Q: The target is a Sel1 repeat family protein from an Alphaproteobacteria bacterium.

Target sequence: MADMSNGTADLQAQAEAGDAEAQFRYAQALQYGLGIPMDDDLSMQWYKASAKQGFERARFSLGEICKEGRIIPQDLMQAYVWYRTVADGGGELAAAGQEGCEEVLPYLTPEQVSQAKENATILQGRTT

Starting minibinder: MLTKEEIKKQIAEIKYEFFLETFRDVLAELNPEAGEIADRKLEELKEKAKSAKSAEEVKEDYERIFSEDLEKIYELQAQ

In silico complex, binder last:
């Protein structure tokens, strides 16, 4: 049997249809090779798609990914951007996002912080 | 009122639990037996988190729990 698993195909179809949670879960499957080959670049594309729709778990995961530098090179400014969107979003992870901002803040210049805050604001407003 | 350390521990719990939840849900769709293994990992992490004293302990528990039987899960996926 050369066919893809029905579960992976269903998840991919839902992600392609624009379901933000499905995009997040598909990104996870790609990151860890669950039922499909690992693909870090495609995983990041799907995390970003979910996060651009405002899915809080995807935004928080992108903050963590950028901070850790495991599947992409470490980028603390970008980590701050994603954490800031979580902290400002009013959801269940808002306090976690604020802690993420505080963890990375000491490693950023004031200009980087100012730019990251502006970028976070743009991300939160782009879907209007 | 939560302290900073308690907040960090809760962040770790939320992060690693939702990873295991997604891991379990994806695996269950692909292979029910692999999904059951992941579900037991999630339950174990939730129990360990109750007694963990720090975010670092939660992370250590997660890493141990996640890695257990991981090769078995990938073998099931290869069938």
């Amino acid at each position: 049997m050369a066919d893809m698993s029905n579960g992976t195909a269903d998840l991919q179809a839902q992600a392609e249809a624009g379901d933000a949670e499905a995009q997040f879960r598909y990104a996870q499957a790609l990151q860890y090779g669950l039922g499909i080959p690992m693909d870090d670049d495609l995983s990041m594309q799907w995390y970003k798609a979910s996060a651009k729709q405002g899915f809080e778990r995807a935004r928080f995961s992108l903050g963590e990914i950028c901070k850790e530098g495991r599947i992409i090179p470490q980028d603390l400014m970008q980590a701050y951007v994603w954490y800031r969107t979580v902290a400002d979003g009013g959801g269940e992870l808002a306090a976690a996002g604020q802690e993420g901002c505080e963890e990375v803040l000491p490693y950023l210049t004031p200009e980087q912080v100012s730019q990251a805050k502006e970028n976070a604001t743009i991300l939160q407003g782009r879907t209007t | 009122m939560l302290t900073k350390e308690e907040i960090k521990k809760q962040i770790a719990e939320i992060k690693y639990e939702f990873f295991l939840e997604t891991f379990r849900d994806v695996l269950a769709e692909l292979n029910p037996e692999a999904g059951e293994i992941a579900d037991r990992k999630l339950e174990e992490l939730k129990e360990k988190a109750k007694s963990a004293k720090s975010a670092e302990e939660v992370k250590e528990d997660y890493e141990r729990i996640f890695s257990e039987d991981l090769e078995k899960i990938y073998e099931l996926q290869a069938q």

A: All structures and binding outcomes here are computational estimates, and none has been measured.

Q: How does binding shift, if at all, with Glu21→Asp + Val26→Ala + Leu30→Phe in the binder's first helix?

A: Predicted binding shifts sharply downward. In the starting design, Val26 rests against target Leu34, Leu30 nestles among target Ser5, Gly7, Thr8 and Gly35, and Glu21 only grazes target Arg57. The mutant has no reliable placement. Shrinking one hydrophobic side chain while enlarging another may spoil the fit.

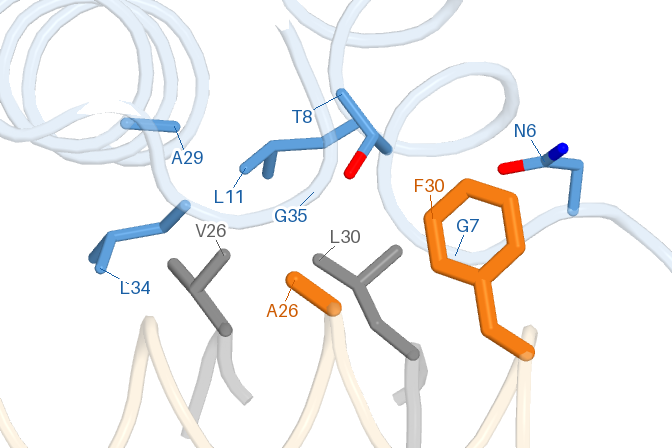
Leu30→Phe and Val26→Ala near target Gly7, Thr8 and Leu34, with old side chains gray, new ones orange and target residues blue. Here and below, any dashes link polar atoms that lie close in one sampled model; only those that persist from model to model count as bonds in the text.

Q: Does Phe23→Ile, in the same helix, damage binding?

A: It doesn't; predicted binding improves greatly, making this the current lead. Both side chains touch target Leu34, but the binder repositions: its Ile14 reaches target Phe60 and its Phe19 reaches target Gln28, while its Lys15 loses a salt bridge to target Glu64. The smaller isoleucine may let the helix settle better.

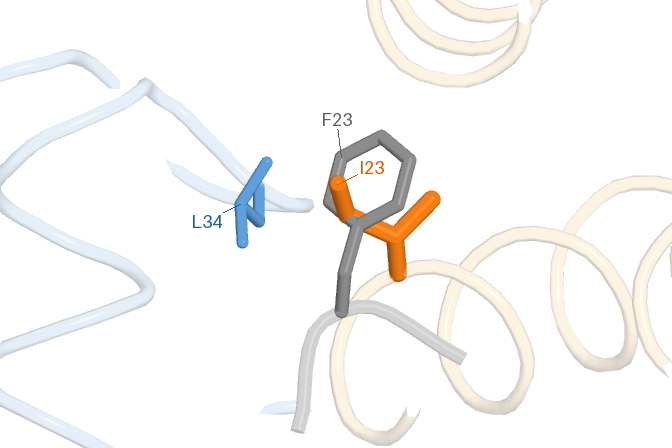
Phe23→Ile beside target Leu34.

Q: Would Phe19→Arg tighten or loosen the grip?

A: Loosen it greatly, by prediction. Binder Phe19 lies against target Gln28 and Tyr32, and with arginine no dependable complex emerges. This partly aromatic surface probably accommodates a charge poorly.

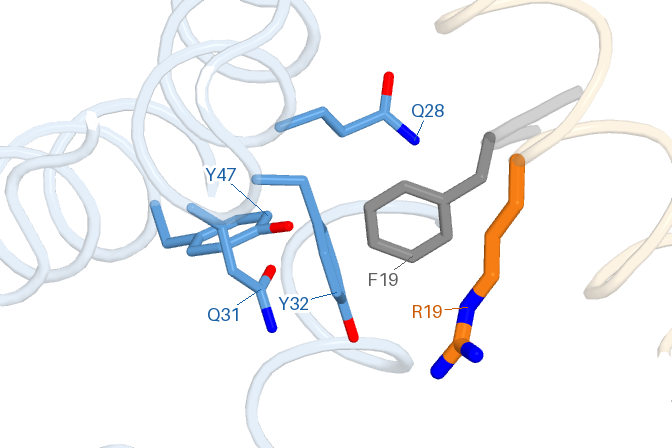
Phe19→Arg, overlaid on the earlier design's pose, near target Gln28 and Tyr32.

Q: What is the effect of Ile11→Val + Phe18→Leu + Glu21→Ala on affinity?

A: Computed affinity decreases. In the first helix, Val11 touches target Ala95 and Ala96 but lacks isoleucine's contacts with target Phe60 and Glu99. Leu18 meets target Leu93 instead of Phe24, Gln28 and Arg57, and Ala21 has no steady partner. These smaller side chains may cover the target less well.

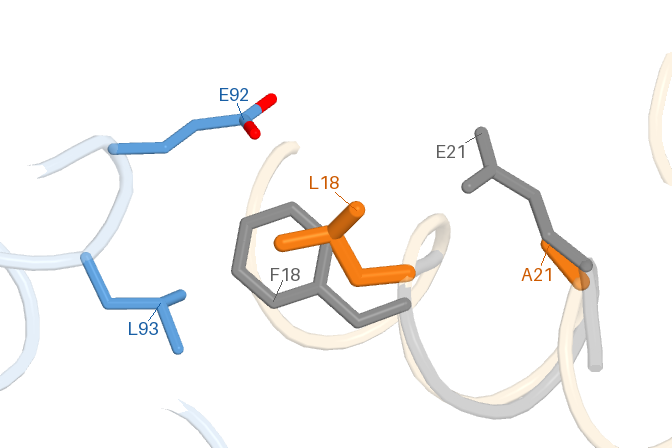
Phe18→Leu and Glu21→Ala near target Glu92 and Leu93, with the old binder overlaid on the new pose.

Q: Should I expect Phe19→Tyr + Val26→Ala + Gln77→Glu to boost binding?

A: No, expect a steep decline, with no trustworthy pose. In the current lead, Phe19 and Val26 cover target Tyr32 and Leu34, while Gln77, in the third helix, hydrogen-bonds to the backbone of target Gly33 and Gly35. Glutamate cannot donate hydrogen bonds as glutamine does, though any of these changes could be responsible.

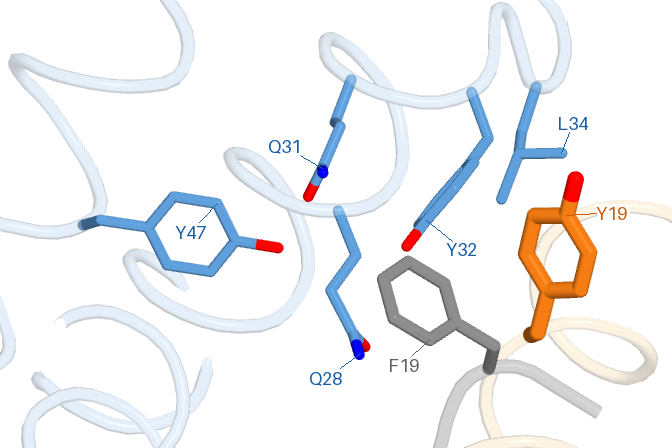
Phe19→Tyr near target Gln28, Tyr32 and Leu34.

Q: Does the Phe18→Met + Asp25→Ser + Leu70→Glu mutant hold on as well as the current lead?

A: No, it is predicted to hold on far less well, and its placement is uncertain. Binder Phe18 had contacted target Phe24 and Arg57, while Asp25 had no steady partner. Leu70, in the third helix, had leaned on target Tyr32, where a charge may be costly.

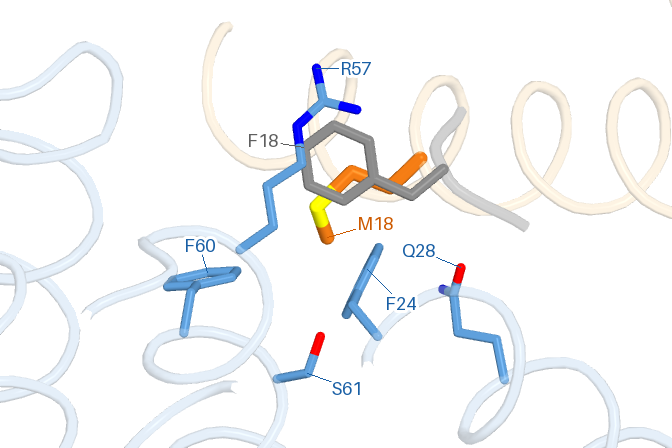
Phe18→Met near target Phe24, Gln28 and Arg57.

Q: Which way does binding shift with Phe19→Met + Thr22→Asp + Glu29→Leu?

A: Strongly upward in the predictions, so all three join the current lead. The binder moves again. Thr22 had touched target Gln28 and Leu34; Asp22 instead meets target Phe24 and forms a salt bridge with Arg57. Met19 and Leu29 give up their predecessors' contacts and only brush the target, while binder Lys15 regains target Glu64. Better charge pairing may help, but no change is tested alone.

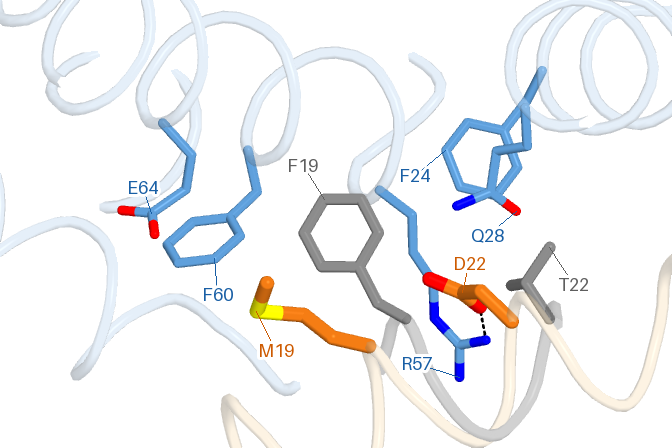
Thr22→Asp and Phe19→Met near target Phe24, Arg57 and Phe60, with the old binder overlaid on the new pose.

Q: Does Ile11→Leu + Asp22→Ser + Asn31→Val harm binding?

A: It does; modelled binding suffers badly. Ser22 keeps target Phe24 but loses the bridge to Arg57, which binder Asp25 picks up. Leu11 loses target Ala96. Val31, in the loop after the first helix, loses target Met4, as does binder Leu30. The cost may be spread over several sites.

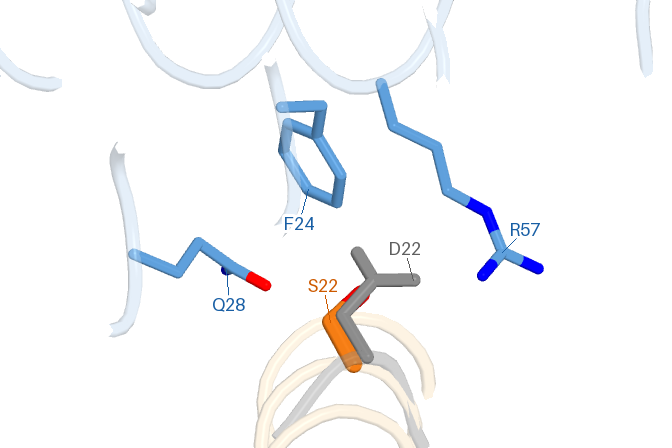
Asp22→Ser near target Phe24, Gln28 and Arg57.

Q: Would Phe18→Tyr + Glu21→Asp + Tyr74→Leu strengthen or weaken the grip?

A: Weaken it greatly, the predictions say. Tyr18 retains phenylalanine's contacts and adds a hydrogen bond to target Glu92. However, the shorter Asp21 loses glutamate's salt bridge to target Arg57, and Leu74, in the third helix, cannot replace tyrosine's hydrogen bond to the backbone of target Tyr32. Those losses plausibly outweigh the gain.

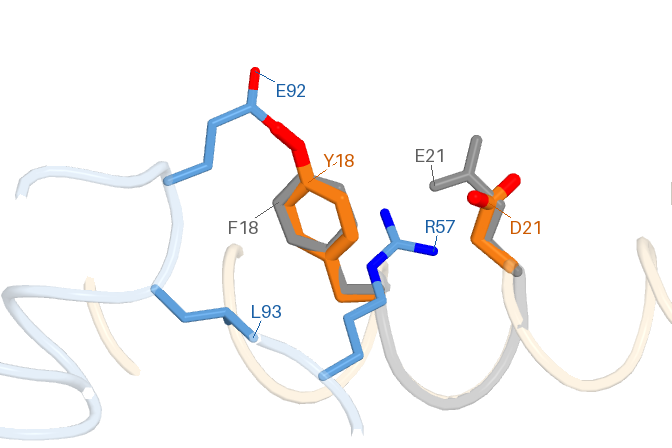
Phe18→Tyr and Glu21→Asp near target Arg57, Glu92 and Leu93.

Q: How does Lys15→His affect affinity?

A: Predicted affinity falls steeply. Both first-helix residues touch target Phe60, but histidine, shorter and mostly neutral, loses the salt bridge to target Glu64. That pairing seems to matter in this pose, despite the like charge of target Lys67 nearby.

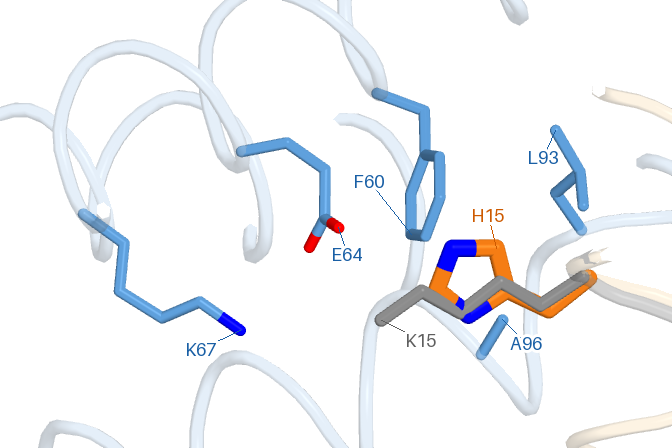
Lys15→His near target Phe60, Glu64 and Lys67.

Q: Is Phe66→Met likely to boost binding?

A: No, expect a large decline. This third-helix position still touches target Tyr32, but binder Leu70 loses that residue and binder Leu76 loses target Ala2. The rigid ring may brace the helix better than flexible methionine does.

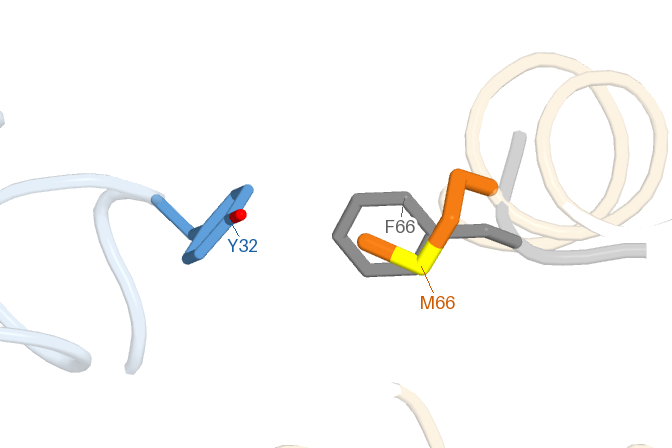
Phe66→Met beside target Tyr32.

Q: Does the binder hold on as well with Lys8→Asn + Phe18→Asn + Tyr74→Ile?

A: No, its computed hold is much weaker. Position 8 grazes target Glu99 either way. Asn18 hydrogen-bonds to target Arg57 but leaves Glu92 and Leu93. Ile74 trades the bond to target Tyr32 for contact with Leu34, and binder Leu70 and Leu76 lose their contacts, suggesting a loosened third helix.

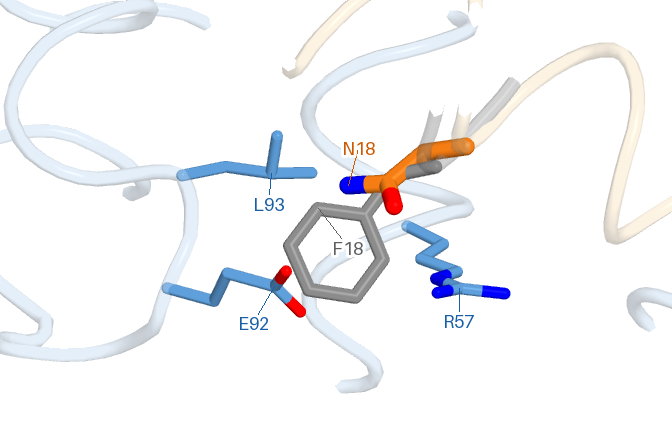
Phe18→Asn near target Arg57, Glu92 and Leu93.

Q: What shift, if any, comes with Phe18→Arg + Val26→Trp + Leu70→Ile?

A: A large predicted drop, without a credible pose. Arg18 could repel target Arg57, tryptophan may overfill valine's space between target Arg25 and Leu34, and Ile70 reshapes a contact with target Tyr32. Their effects cannot be separated.

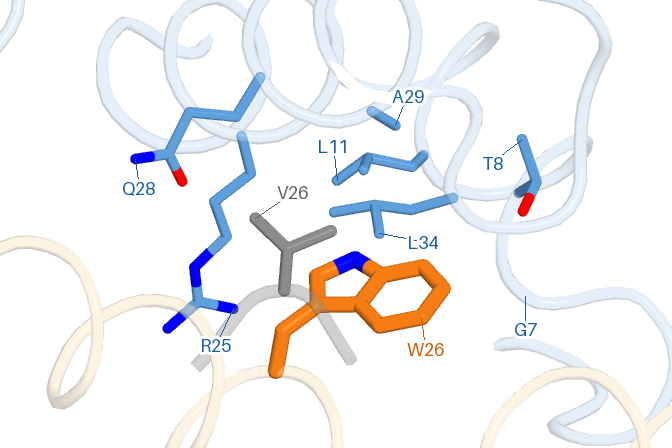
Val26→Trp near target Arg25, Gln28 and Leu34.

Q: Does Lys15→Leu damage binding?

A: It does, severely, in the model, which finds no convincing arrangement. Leucine could in principle cover target Phe60, but it cannot pair with Glu64. As with histidine, the missing charge is the likely cause.

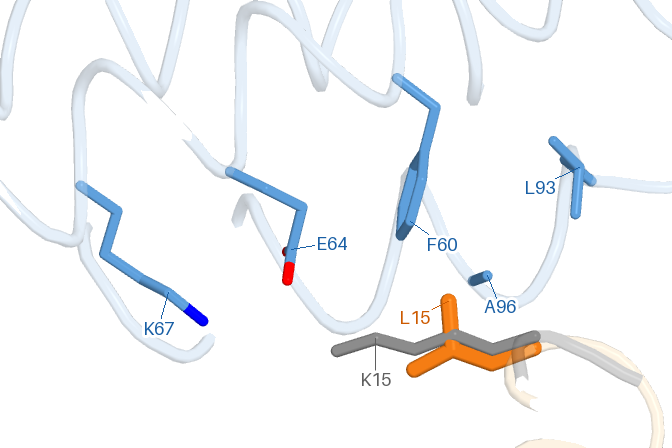
Lys15→Leu near target Phe60, Glu64 and Lys67.

Q: Would Ile23→Ala + Val26→Leu + Leu76→Arg tighten or loosen the hold?

A: It is expected to loosen it greatly. Leu26 swaps target Arg25 for Gln28 and Ala29, but Ala23 gives up target Tyr32 and Leu34, and third-helix Arg76 gives up target Ala2. Binder Leu70 and Tyr74 also lose target Tyr32, suggesting that this hydrophobic cluster comes apart.

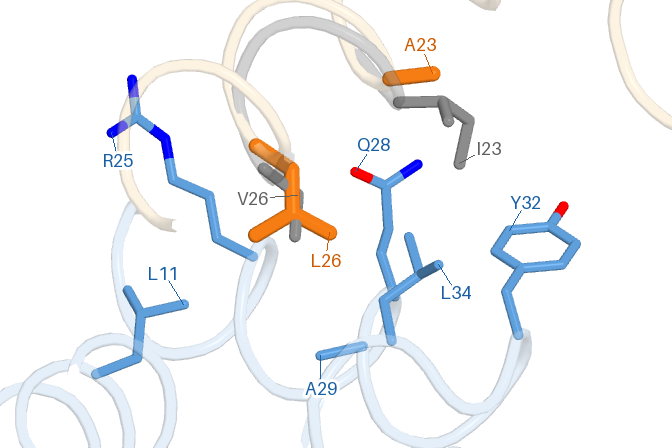
Val26→Leu and Ile23→Ala near target Gln28, Tyr32 and Leu34.

Q: What does Lys8→Leu + Lys15→Arg + Asp25→Phe do to affinity?

A: Modelled affinity decreases. Arg15 keeps the bridge to target Glu64 and adds one to Glu103, while Leu8 still only skims target Glu99. Phe25 touches target Arg25 but forfeits aspartate's salt bridge with it, which may offset the gain.

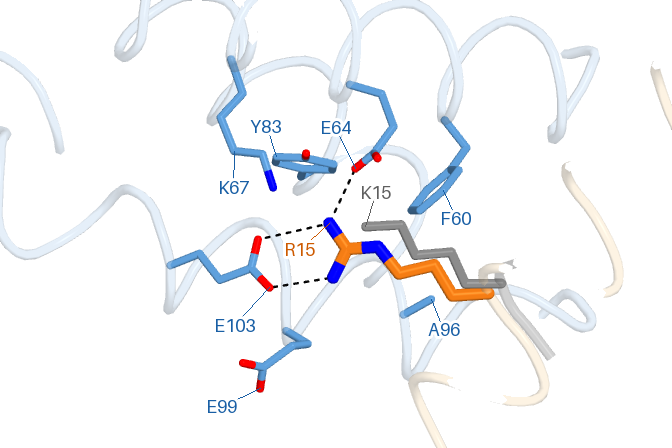
Lys15→Arg near target Phe60, Glu64 and Glu103.

Q: Should Asp25→Glu + Tyr74→Arg + Gln77→Leu boost binding?

A: No, expect a decline. Glu25 and Arg74 preserve the bonds to target Arg25 and Tyr32. Leu77 touches target Leu34 and Gly35 but cannot make glutamine's hydrogen bonds to the target backbone, and binder positions 30, 31 and 77 all lose target Met4. Position 77 is a plausible, unproven cause.

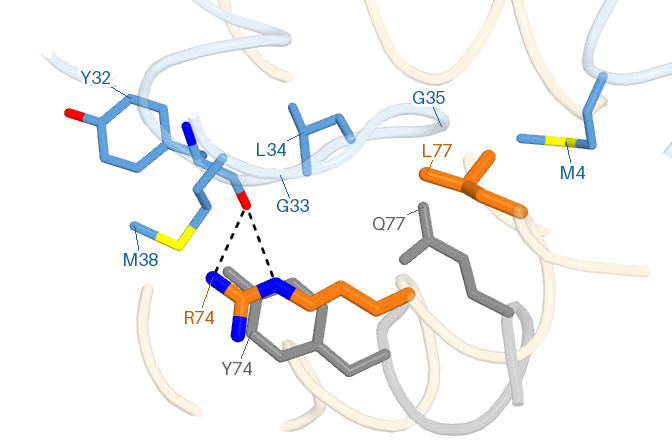
Gln77→Leu and Tyr74→Arg near target Tyr32, Gly33 and Gly35.

Q: Does the Phe18→Ala + Asp22→Ser + Asp69→Leu mutant hold on as well as the current lead?

A: Yes, and even better by prediction, so it takes the lead. Ala18 sheds the ring's contacts with target Glu92 and Leu93 and hydrogen-bonds to Arg57 through its backbone. Ser22 replaces the salt bridge to target Arg57 with a hydrogen bond, while third-helix Leu69 stays clear of the target. Ser22 lacked that bond in the earlier mutant that kept Phe18, so removing the ring may let target Arg57 settle differently, though the contacts don't fully explain the gain.

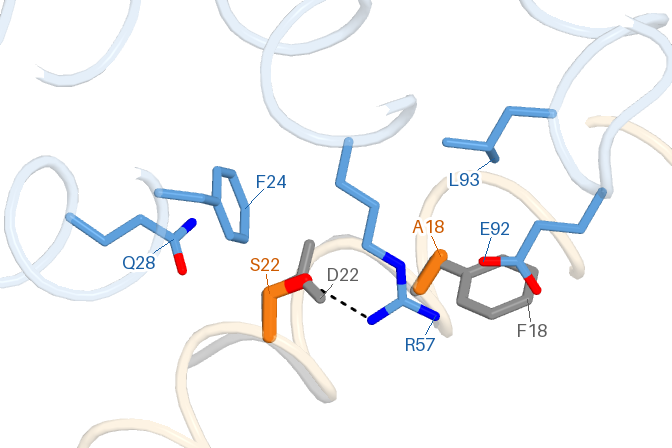
Asp22→Ser and Phe18→Ala near target Phe24, Arg57 and Leu93.

Q: Which design is best overall?

A: That one, with a confidently modelled interface and predicted binding far above the start. It carries Phe18→Ala + Phe19→Met + Thr22→Ser + Phe23→Ile + Glu29→Leu + Asp69→Leu.

Final sequence: MLTKEEIKKQIAEIKYEAMLESIRDVLALLNPEAGEIADRKLEELKEKAKSAKSAEEVKEDYERIFSELLEKIYELQAQ

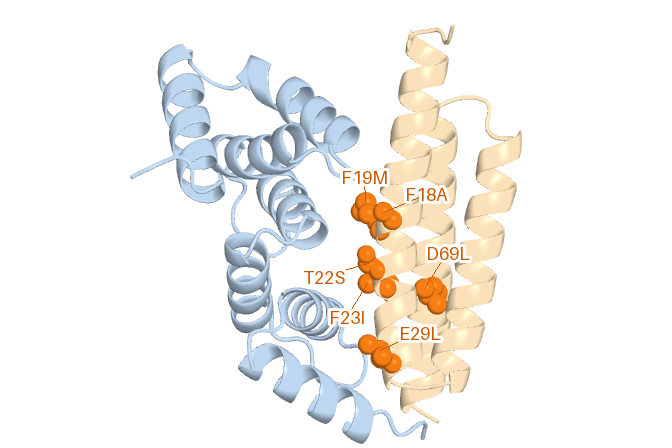
The final complex, with the target pale blue, the binder pale orange and side chains differing from the start as orange spheres.

Q: What does this target want from a binder?

A: The predictions favor hydrophobic cover around target Tyr32 and Leu34, from binder Ile23, Leu27, Leu30, Phe66 and Leu70. Single changes support isoleucine over phenylalanine at 23, phenylalanine over methionine at 66, and lysine at 15, facing target Phe60 and Glu64.

With less certainty, they favor acidic binder residues at 21 and 25 for target Arg57 and Arg25, with glutamate's reach at 21, and small Ala18 and Ser22 together beside target Arg57. Binder Tyr74 and Gln77 supply hydrogen bonds to the target backbone, and Ile11 covers target Ala95 and Ala96.

They disfavor an uncharged residue at binder position 15 and, in the earlier pose, arginine at 19. Resizing Val26, shrinking Ile23 and replacing Tyr74 or Gln77 also look risky, although these appear only alongside other changes.